A binder for this site on a bacterial PadR family transcription regulator (its N-terminal domain-containing protein) faced a problem of mixed chemistry. Acidic and basic side chains lay close together across helices, strands and loops, interspersed with aromatic and small residues. A charge that suited one neighbour could repel the next, while a nonpolar group risked covering polar atoms without replacing their hydrogen bonds to water.

Target sequence: MKSITRQEEQILLAIHNLGDEAYLITVREKIKDFTGKYFSVGTIYAPLNRLDKLGYLETYYGDANAIRGGKAKKFYRITKQGYDALAEIKEQHDMMWQGLAIPKI

Starting nanobody (VHH) sequence: QVQLQESGGGLVQAGGSLRLSCAASGSISDFDSMGWYRQAPGKQRELVAVIVDKYTTYADSVKGRFTISRDNAKNTVYLQMDSLRPEDTAVYYCNAREGRRGGASYWGQGTQVTVSS

The two are predicted to dock like this:
Amino acid sequence: MKSITRQEEQILLAIHNLGDEAYLITVREKIKDFTGKYFSVGTIYAPLNRLDKLGYLETYYGDANAIRGGKAKKFYRITKQGYDALAEIKEQHDMMWQGLAIPKI
Amino acid sequence: QVQLQESGGGLVQAGGSLRLSCAASGSISDFDSMGWYRQAPGKQRELVAVIVDKYTTYADSVKGRFTISRDNAKNTVYLQMDSLRPEDTAVYYCNAREGRRGGASYWGQGTQVTVSS
């Protein structure tokens, strides 16, 4: 399984959290909600394309009668391989964070 | 080709439980995901739950009350709905999606769930 960047991880997690509402605008906004950082349109396509080529996400088009303007939108969904990549990262992360207690606020 | 048949809907009192089933005919071991959506009268269809392999996603409104599961031996996906509320009243649709680029979605005919107060 190929390693992914932190930005790519954030994109996959945003797509997961969006369910069937993951398209370019909503993915960018979800990442901003999570991290306070914003992807410009010009910078988000490269990591999206790499994740697609790796098979960690895939694209599909919505129904032509979708309420969001009536035009088919390009949607993203995370694949089993994408979930497996996230699970590996989380397992490694949990191991590396063992023994560090962060006080709650 | 692929046909999805829902069952298990019905009338139930608030606080009650129902278990929905969706049996797929044909070979669906190649589907990337299976899931449940619902549509109440006059509202848009909304996601309820989806399962990709062992990974699950739930709408916020049903987290902790609904559980999706899949039995590959029976080519069947289930939705266990506990602590039902009147706002869960809707037609529930089974969905299966191919993992191929541009892959098709397949939908069942729907099963009515009505939760009385």
């Amino acid at each position: 399984m190929k390693s992914i960047t932190r930005q790519e991880e954030q994109i996959l997690l945003a797509i997961h959290n969006l369910g069937d509402e993951a398209y370019l605008i909503t993915v960018r906004e979800k990442i901003k909600d999570f991290t306070g950082k914003y992807f410009s349109v010009g910078t988000i396509y490269a990591p999206l394309n790499r994740l697609d080529k790796l098979g960690y996400l895939e694209t599909y088009y919505g129904d032509a009668n979708a309420i969001r303007g009536g035009k088919a939108k390009k949607f993203y969904r995370i694949t089993k391989q994408g979930y497996d990549a996230l699970a590996e990262i989380k397992e490694q992360h949990d191991m590396m964070w063992q023994g560090l207690a962060i006080p709650k606020i | 080709q692929v046909q999805l048949q829902e069952s298990g809907g019905g009338l139930v009192q608030a606080g009650g439980s129902l278990r929905l089933s969706c049996a797929a005919s044909g070979s669906i071991s190649d589907f990337d995901s299976m899931g449940w959506y619902r549509q109440a009268p006059g509202k848009q269809r909304e996601l309820v739950a989806v399962i990709v392999d062992k990974y699950t996603t739930y709408a916020d409104s049903v987290k902790g009350r609904f559980t999706i599961s899949r039995d590959n031996a029976k080519n069947t996906v289930y939705l266990q709905m506990d602590s039902l509320r009147p706002e869960d009243t809707a037609v529930y649709y089974c969905n299966a999606r191919e993992g191929r680029r541009g892959g098709a979605s397949y939908w069942g005919q729907g099963t009515q769930v009505t939760v009385s107060s």

Residues were numbered sequentially along each chain, without an antibody numbering scheme. All structures and outcomes described here were model predictions, and none was tested by experiment.

In the starting complex, the binder's CDR2 lay against target His16, Lys80, Tyr83, Asp84 and Ala87. From CDR3, Arg97 met target Arg77 and Arg101 formed a salt bridge with target Asp52, while framework Leu47 rested on target Gly19 and Asp20. Each design made one substitution in the running best and was compared with it.

## Design 1: Y55F

The CDR2 substitution Y55F made the nanobody much less likely to bind, by the model. Binder Tyr55 had lain against target Tyr83, Asp84 and Ala87 and hydrogen-bonded to Asp84. Phenylalanine kept the ring but lacked the hydroxyl, and no reliable pose emerged, suggesting that this hydrogen bond helped to anchor the loop.

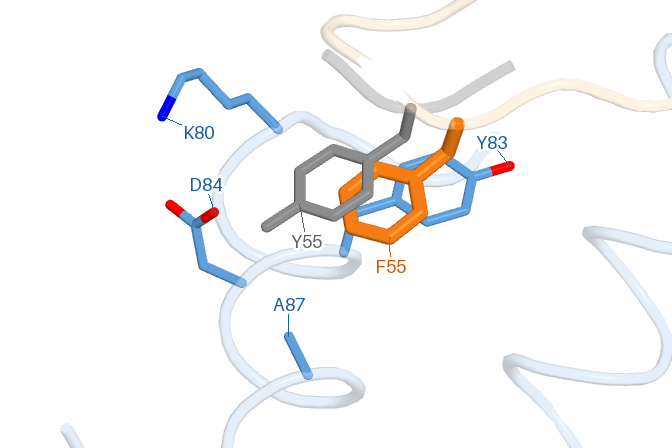
Y55F beside target Lys80, Tyr83, Asp84 and Ala87, with the old side chain in gray, the new one in orange and target residues in blue. Throughout, dashed lines are the polar contacts of just the one model drawn; the text goes by what most predictions agree on, which may be fewer bonds.

## Design 2: T57L

With T57L, also in CDR2, predicted binding became less likely. Binder Thr57 had hydrogen-bonded to target His16 and Tyr83. Leucine still touched His16 but made neither bond, and binder Leu47 lost contact with target Gly19. The substitution seemed to give up polar contacts without gaining anything in exchange.

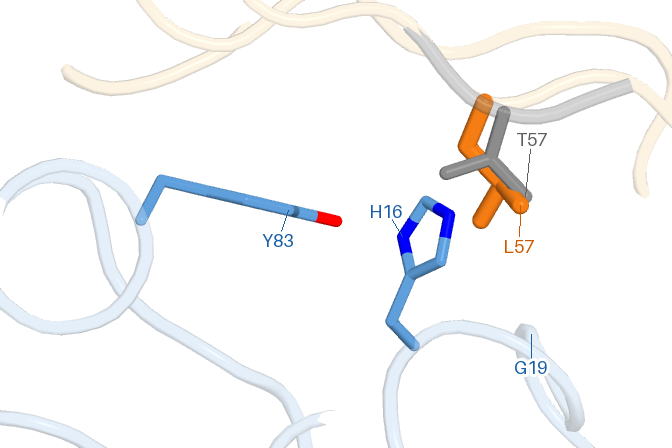
T57L with target His16, Gly19 and Tyr83.

## Design 3: D32N

D32N, in CDR1, lowered the modelled likelihood of binding. Binder Asp32 had only grazed target Lys80, yet its neutral amide counterpart could not be placed with confidence. A negative charge near that lysine may have been useful even without close contact.

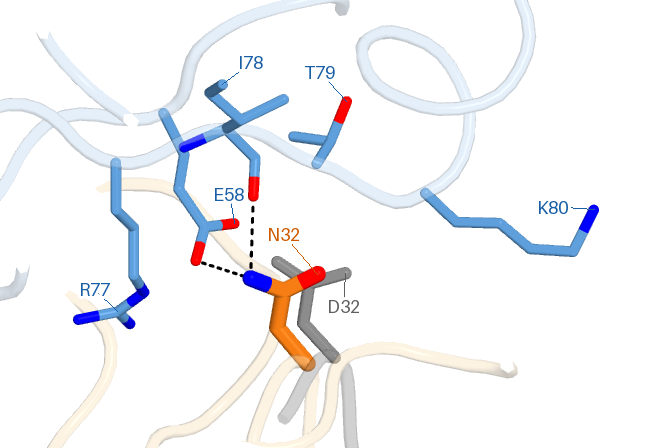
D32N near target Glu58, Arg77, Ile78, Thr79 and Lys80.

## Design 4: D32E

The model judged D32E more likely to bind. Where the binder's aspartate had scarcely reached target Lys80, glutamate settled against it. The extra methylene presumably improved reach while preserving a charge suited to a basic neighbour. This design became the running best, and Glu32 was carried forward.

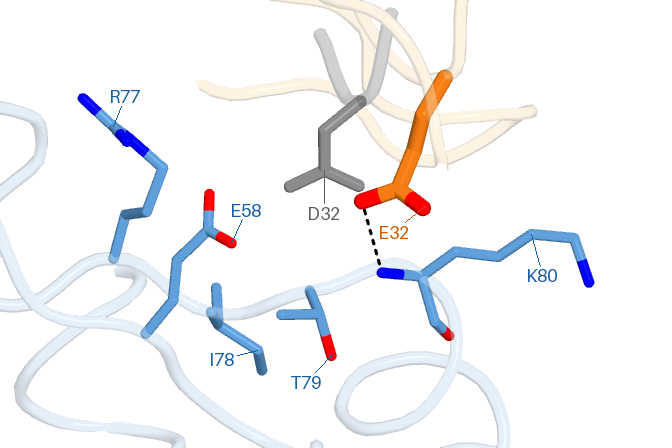
D32E near target Glu58, Arg77, Ile78, Thr79 and Lys80.

## Design 5: R97Y

Substituting R97Y in CDR3 made binding far less likely in the model. Binder Arg97 had rested against target Arg77 despite their like charges. Tyrosine contacted target Tyr60 and Arg77 and hydrogen-bonded to Glu58, but the pose shifted: binder Tyr37 met target Asp20, and binder Leu47 left target Gly19. The new contacts apparently did not compensate for the rearrangement.

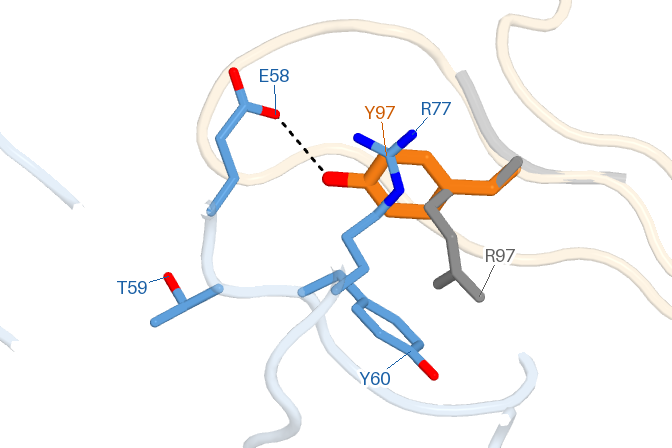
R97Y with target Glu58, Thr59, Tyr60 and Arg77, the old binder superimposed on the new pose.

## Design 6: R97K

R97K was predicted to be much less likely to bind. Lysine lay against target Tyr60 and Arg77, and the pose again moved. Binder Glu32 gained a salt bridge to target Arg77 and contact with Thr79 but approached the like-charged Glu58, while binder Leu47 lost target Gly19. Positive charge alone thus seemed unable to replace arginine's flat guanidinium group.

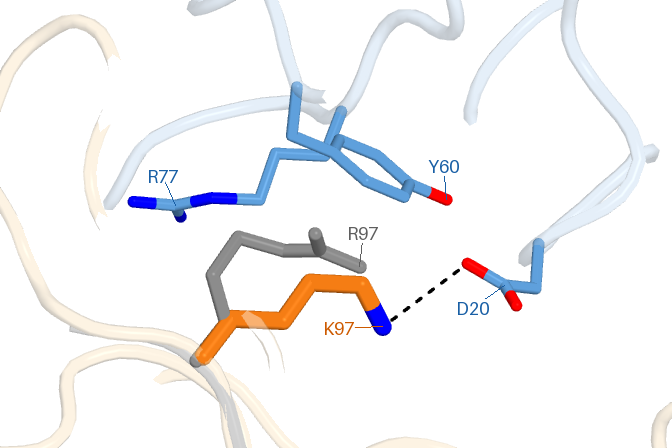
R97K with target Asp20, Tyr60 and Arg77, the old binder superimposed on the new pose.

## Design 7: Y55I

For Y55I, the computed chance of binding fell sharply. In the running best, binder Tyr55 touched target Tyr83 and Ala87 and hydrogen-bonded to Asp84. Branched, aliphatic isoleucine offered neither a ring nor a hydrogen-bond donor, which may explain why the model found no dependable pose.

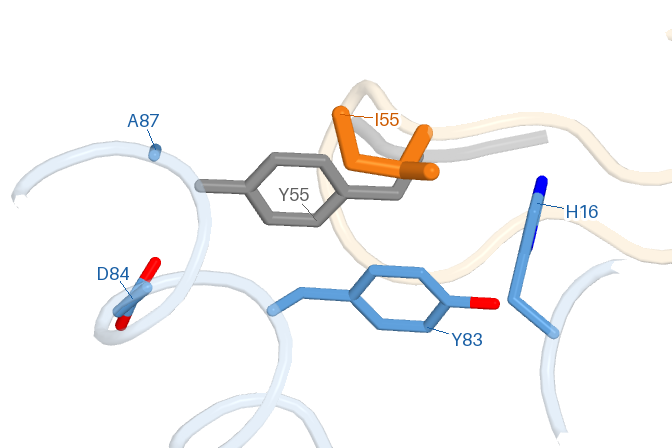
Y55I with target His16, Tyr83, Asp84 and Ala87, the variant overlaid on the earlier design's pose.

## Design 8: S105T

S105T left the nanobody about as likely to bind as before, by the model. Neither serine nor threonine at this CDR3 position made sustained contact with the target, so the added methyl group probably had little to affect. The running best kept Ser105.

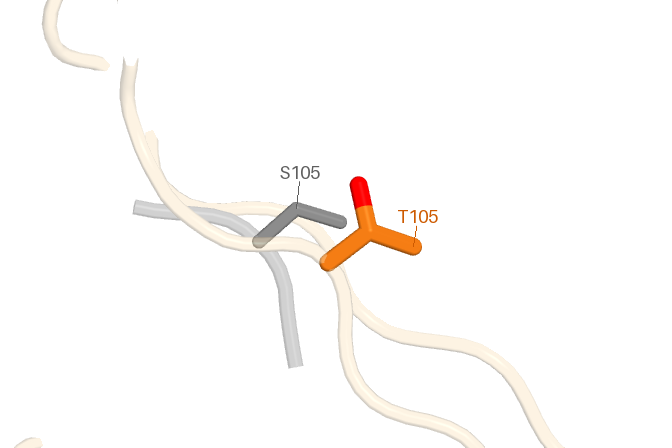
S105T, with no target residue near enough to be drawn.

## Design 9: D53N

Binding was modelled as far less likely after D53N in CDR2. Binder Asp53 had lain against target Lys80, close to the like-charged Asp84. Asparagine should have relieved that repulsion, yet it yielded no trustworthy pose. Attraction to the lysine plausibly mattered more than the cost of the neighbouring acid.

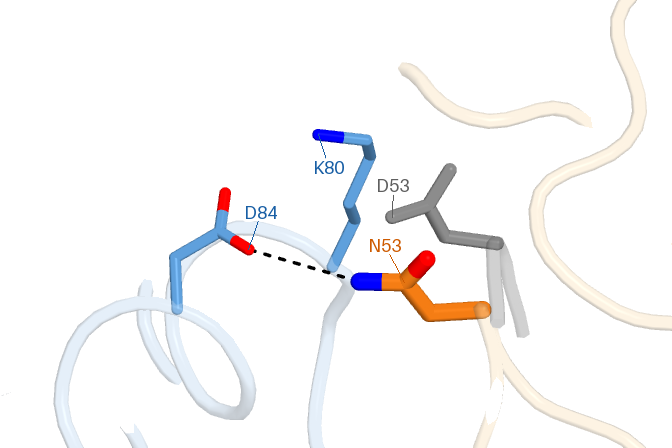
D53N with target Lys80 and Asp84.

## Design 10: Y55W

The Y55W design was much less likely to bind, according to the model. Binder Tyr55's contacts with target Tyr83, Asp84 and Ala87 gave way to an uncertain placement. Tryptophan was aromatic and could donate a hydrogen bond, but its greater bulk and differently positioned donor probably fitted this helix surface poorly.

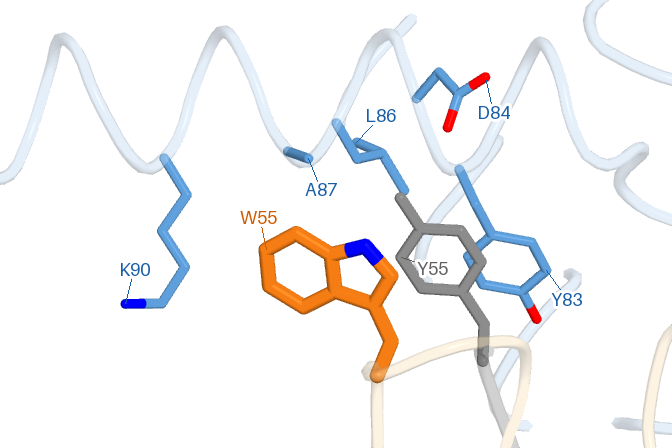
Y55W with target Tyr83, Asp84, Leu86, Ala87 and Lys90.

## Design 11: T56S

T56S, in CDR2, reduced the predicted likelihood of binding. Threonine and serine alike only brushed target His16, although binder Glu32 now came near the like-charged target Glu58. The direct contacts did not explain the result; the lost methyl group may have helped to shape the loop.

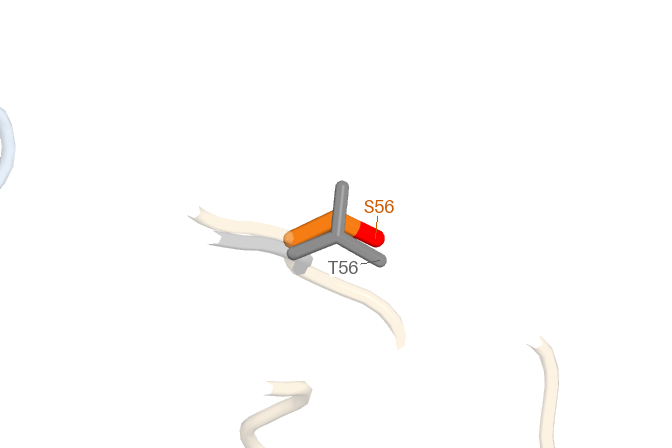
T56S, with no target residue within drawing range.

## Design 12: T57Y

By the model, T57Y made the nanobody far more likely to bind. Binder Thr57's hydrogen bonds to target His16 and Tyr83 disappeared, but tyrosine spread across His16, Asn17 and Gly19, where a helix gave way to a loop. Leucine had lost the same bonds without extending the contact, so the broader coverage probably accounted for the gain. Tyr57 joined Glu32 in the new running best.

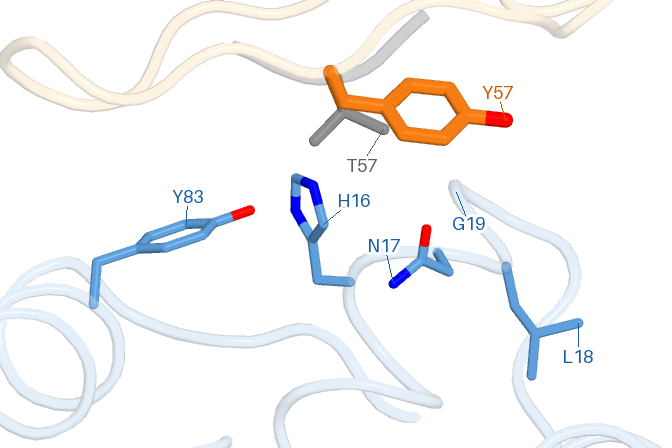
T57Y with target His16, Asn17, Leu18, Gly19 and Tyr83.

## Design 13: R97D

R97D left the design much less likely to bind in the prediction. In the new running best, binder Arg97 formed a salt bridge with target Glu58 as well as touching Arg77. Aspartate might have paired with Arg77, but it was short and would have repelled Glu58, and no convincing pose resulted.

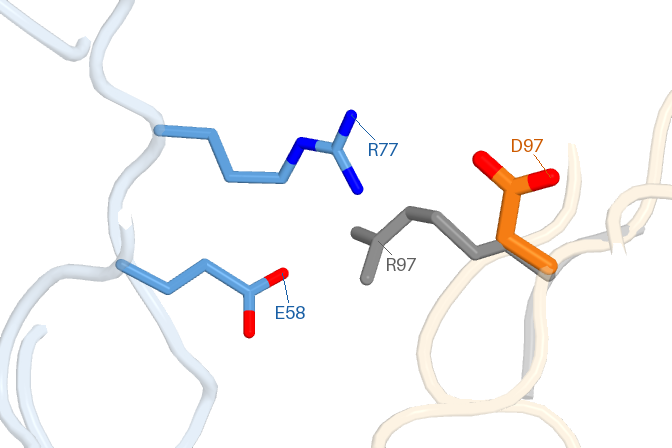
R97D with target Glu58 and Arg77, the variant overlaid on the earlier design's pose.

## Design 14: Y55N

The model rated Y55N far less likely to bind. Binder Tyr55 now lay against target Tyr83 and Asp84, still hydrogen-bonded to the latter, whereas the asparagine variant had no well-defined pose. Its amide could donate a hydrogen bond but probably lacked the reach and surface of the phenol ring.

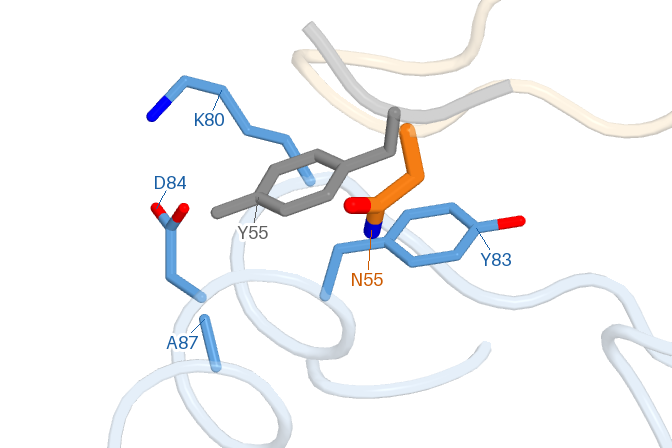
Y55N with target Lys80, Tyr83, Asp84 and Ala87, the variant overlaid on the earlier design's pose.

## Design 15: R97N

With R97N, the modelled likelihood of binding dropped steeply. The binder's asparagine touched target Arg77 and hydrogen-bonded to it, but the salt bridge to Glu58 was gone. Removing the like-charge pairing with Arg77 was apparently a poor exchange for arginine's length and its hold on the acid.

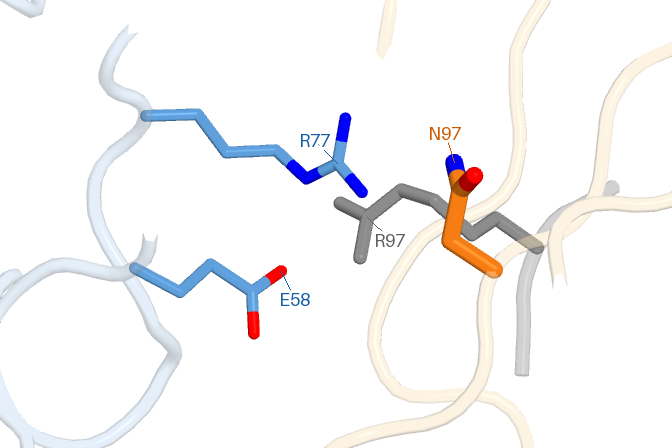
R97N with target Glu58 and Arg77.

## Design 16: Y55F

Y55F, now made alongside Glu32 and Tyr57, was less likely to bind by the model. Phenylalanine lay against target Tyr83 and Ala87 but lost the bond to Asp84, while binder Asp53 gained a salt bridge with target Lys80. The penalty was milder than in design 1, perhaps because the improved interface held the pose, but the hydroxyl still appeared to matter.

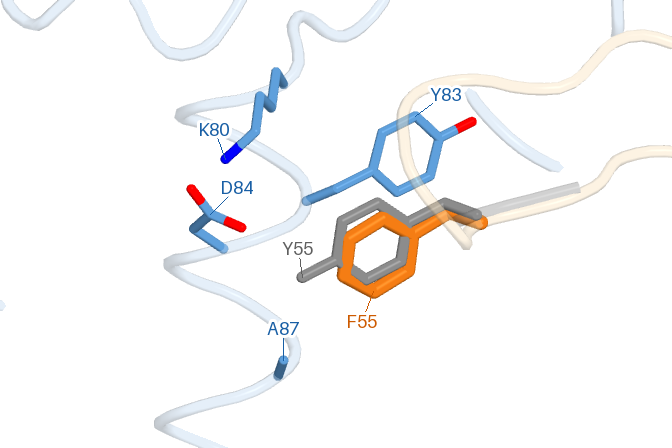
Y55F with target Lys80, Tyr83, Asp84 and Ala87.

## Design 17: V52Y

After V52Y in CDR2, predicted binding was much less likely. Binder Val52 had nestled against target Lys80 and Tyr83, and with tyrosine the model could not settle on a pose. A space suited to a compact hydrophobic side chain probably had no room for the ring.

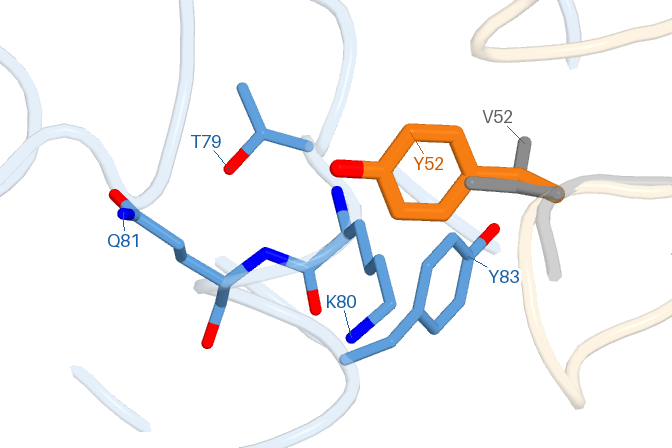
V52Y with target Thr79, Lys80, Gln81 and Tyr83, the variant overlaid on the earlier design's pose.

## Design 18: R97Y

R97Y, this time in the Tyr57 background, was computed to be far less likely to bind. Binder Arg97 had bridged to target Glu58 while resting on Arg77. Tyrosine could not form that salt bridge and, unlike in design 5, gave no credible pose, consistent with a need for arginine itself.

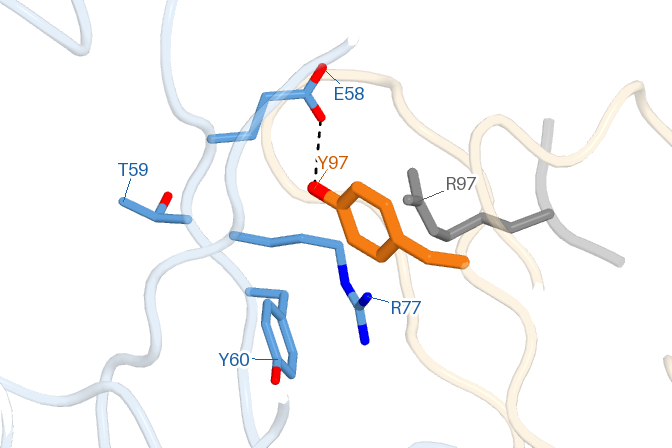
R97Y with target Glu58, Thr59, Tyr60 and Arg77.

## What the predictions favored

The best design overall was design 12, which carried D32E and T57Y. It had a confidently modelled interface and was predicted to be far more likely to bind than the starting nanobody.

Final sequence: QVQLQESGGGLVQAGGSLRLSCAASGSISDFESMGWYRQAPGKQRELVAVIVDKYTYYADSVKGRFTISRDNAKNTVYLQMDSLRPEDTAVYYCNAREGRRGGASYWGQGTQVTVSS

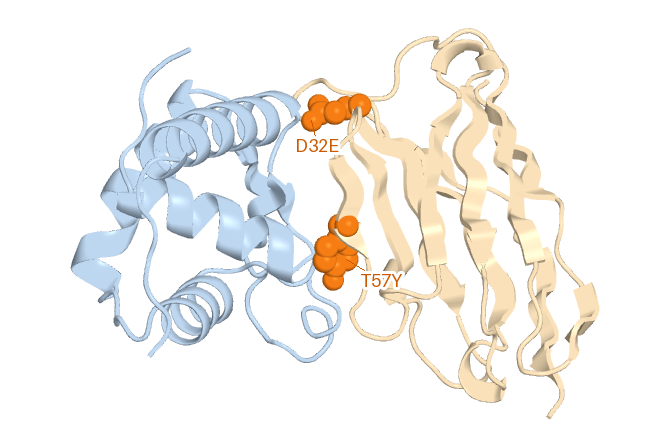
The whole final complex, with the target in pale blue, the binder in pale orange and the side chains changed by D32E and T57Y as orange spheres.

Around target Lys80, the predictions favored acidic binder residues: Asp53, despite nearby target Asp84, and Glu32, which lay against the lysine and hydrogen-bonded to its backbone. Along the same helix, they favored compact valine at binder position 52 and tyrosine at 55, with its ring against target Tyr83 and its hydroxyl available to Asp84. At binder position 57, they preferred a tyrosine broad enough to cover target His16, Asn17 and Gly19.

On the target's strand, they favored binder Arg97, paired with Glu58 and resting against Arg77. Binder Leu47, against target Gly19 and Asp20, and binder Arg101, paired with target Asp52, completed the interface, although neither was varied.

The changes to avoid, by the model, were neutralizing the binder's acids at 32 and 53, adding a bulky ring at 52, trimming Thr56 to serine, placing leucine at 57, and replacing Tyr55 or Arg97, even with their closest chemical relatives.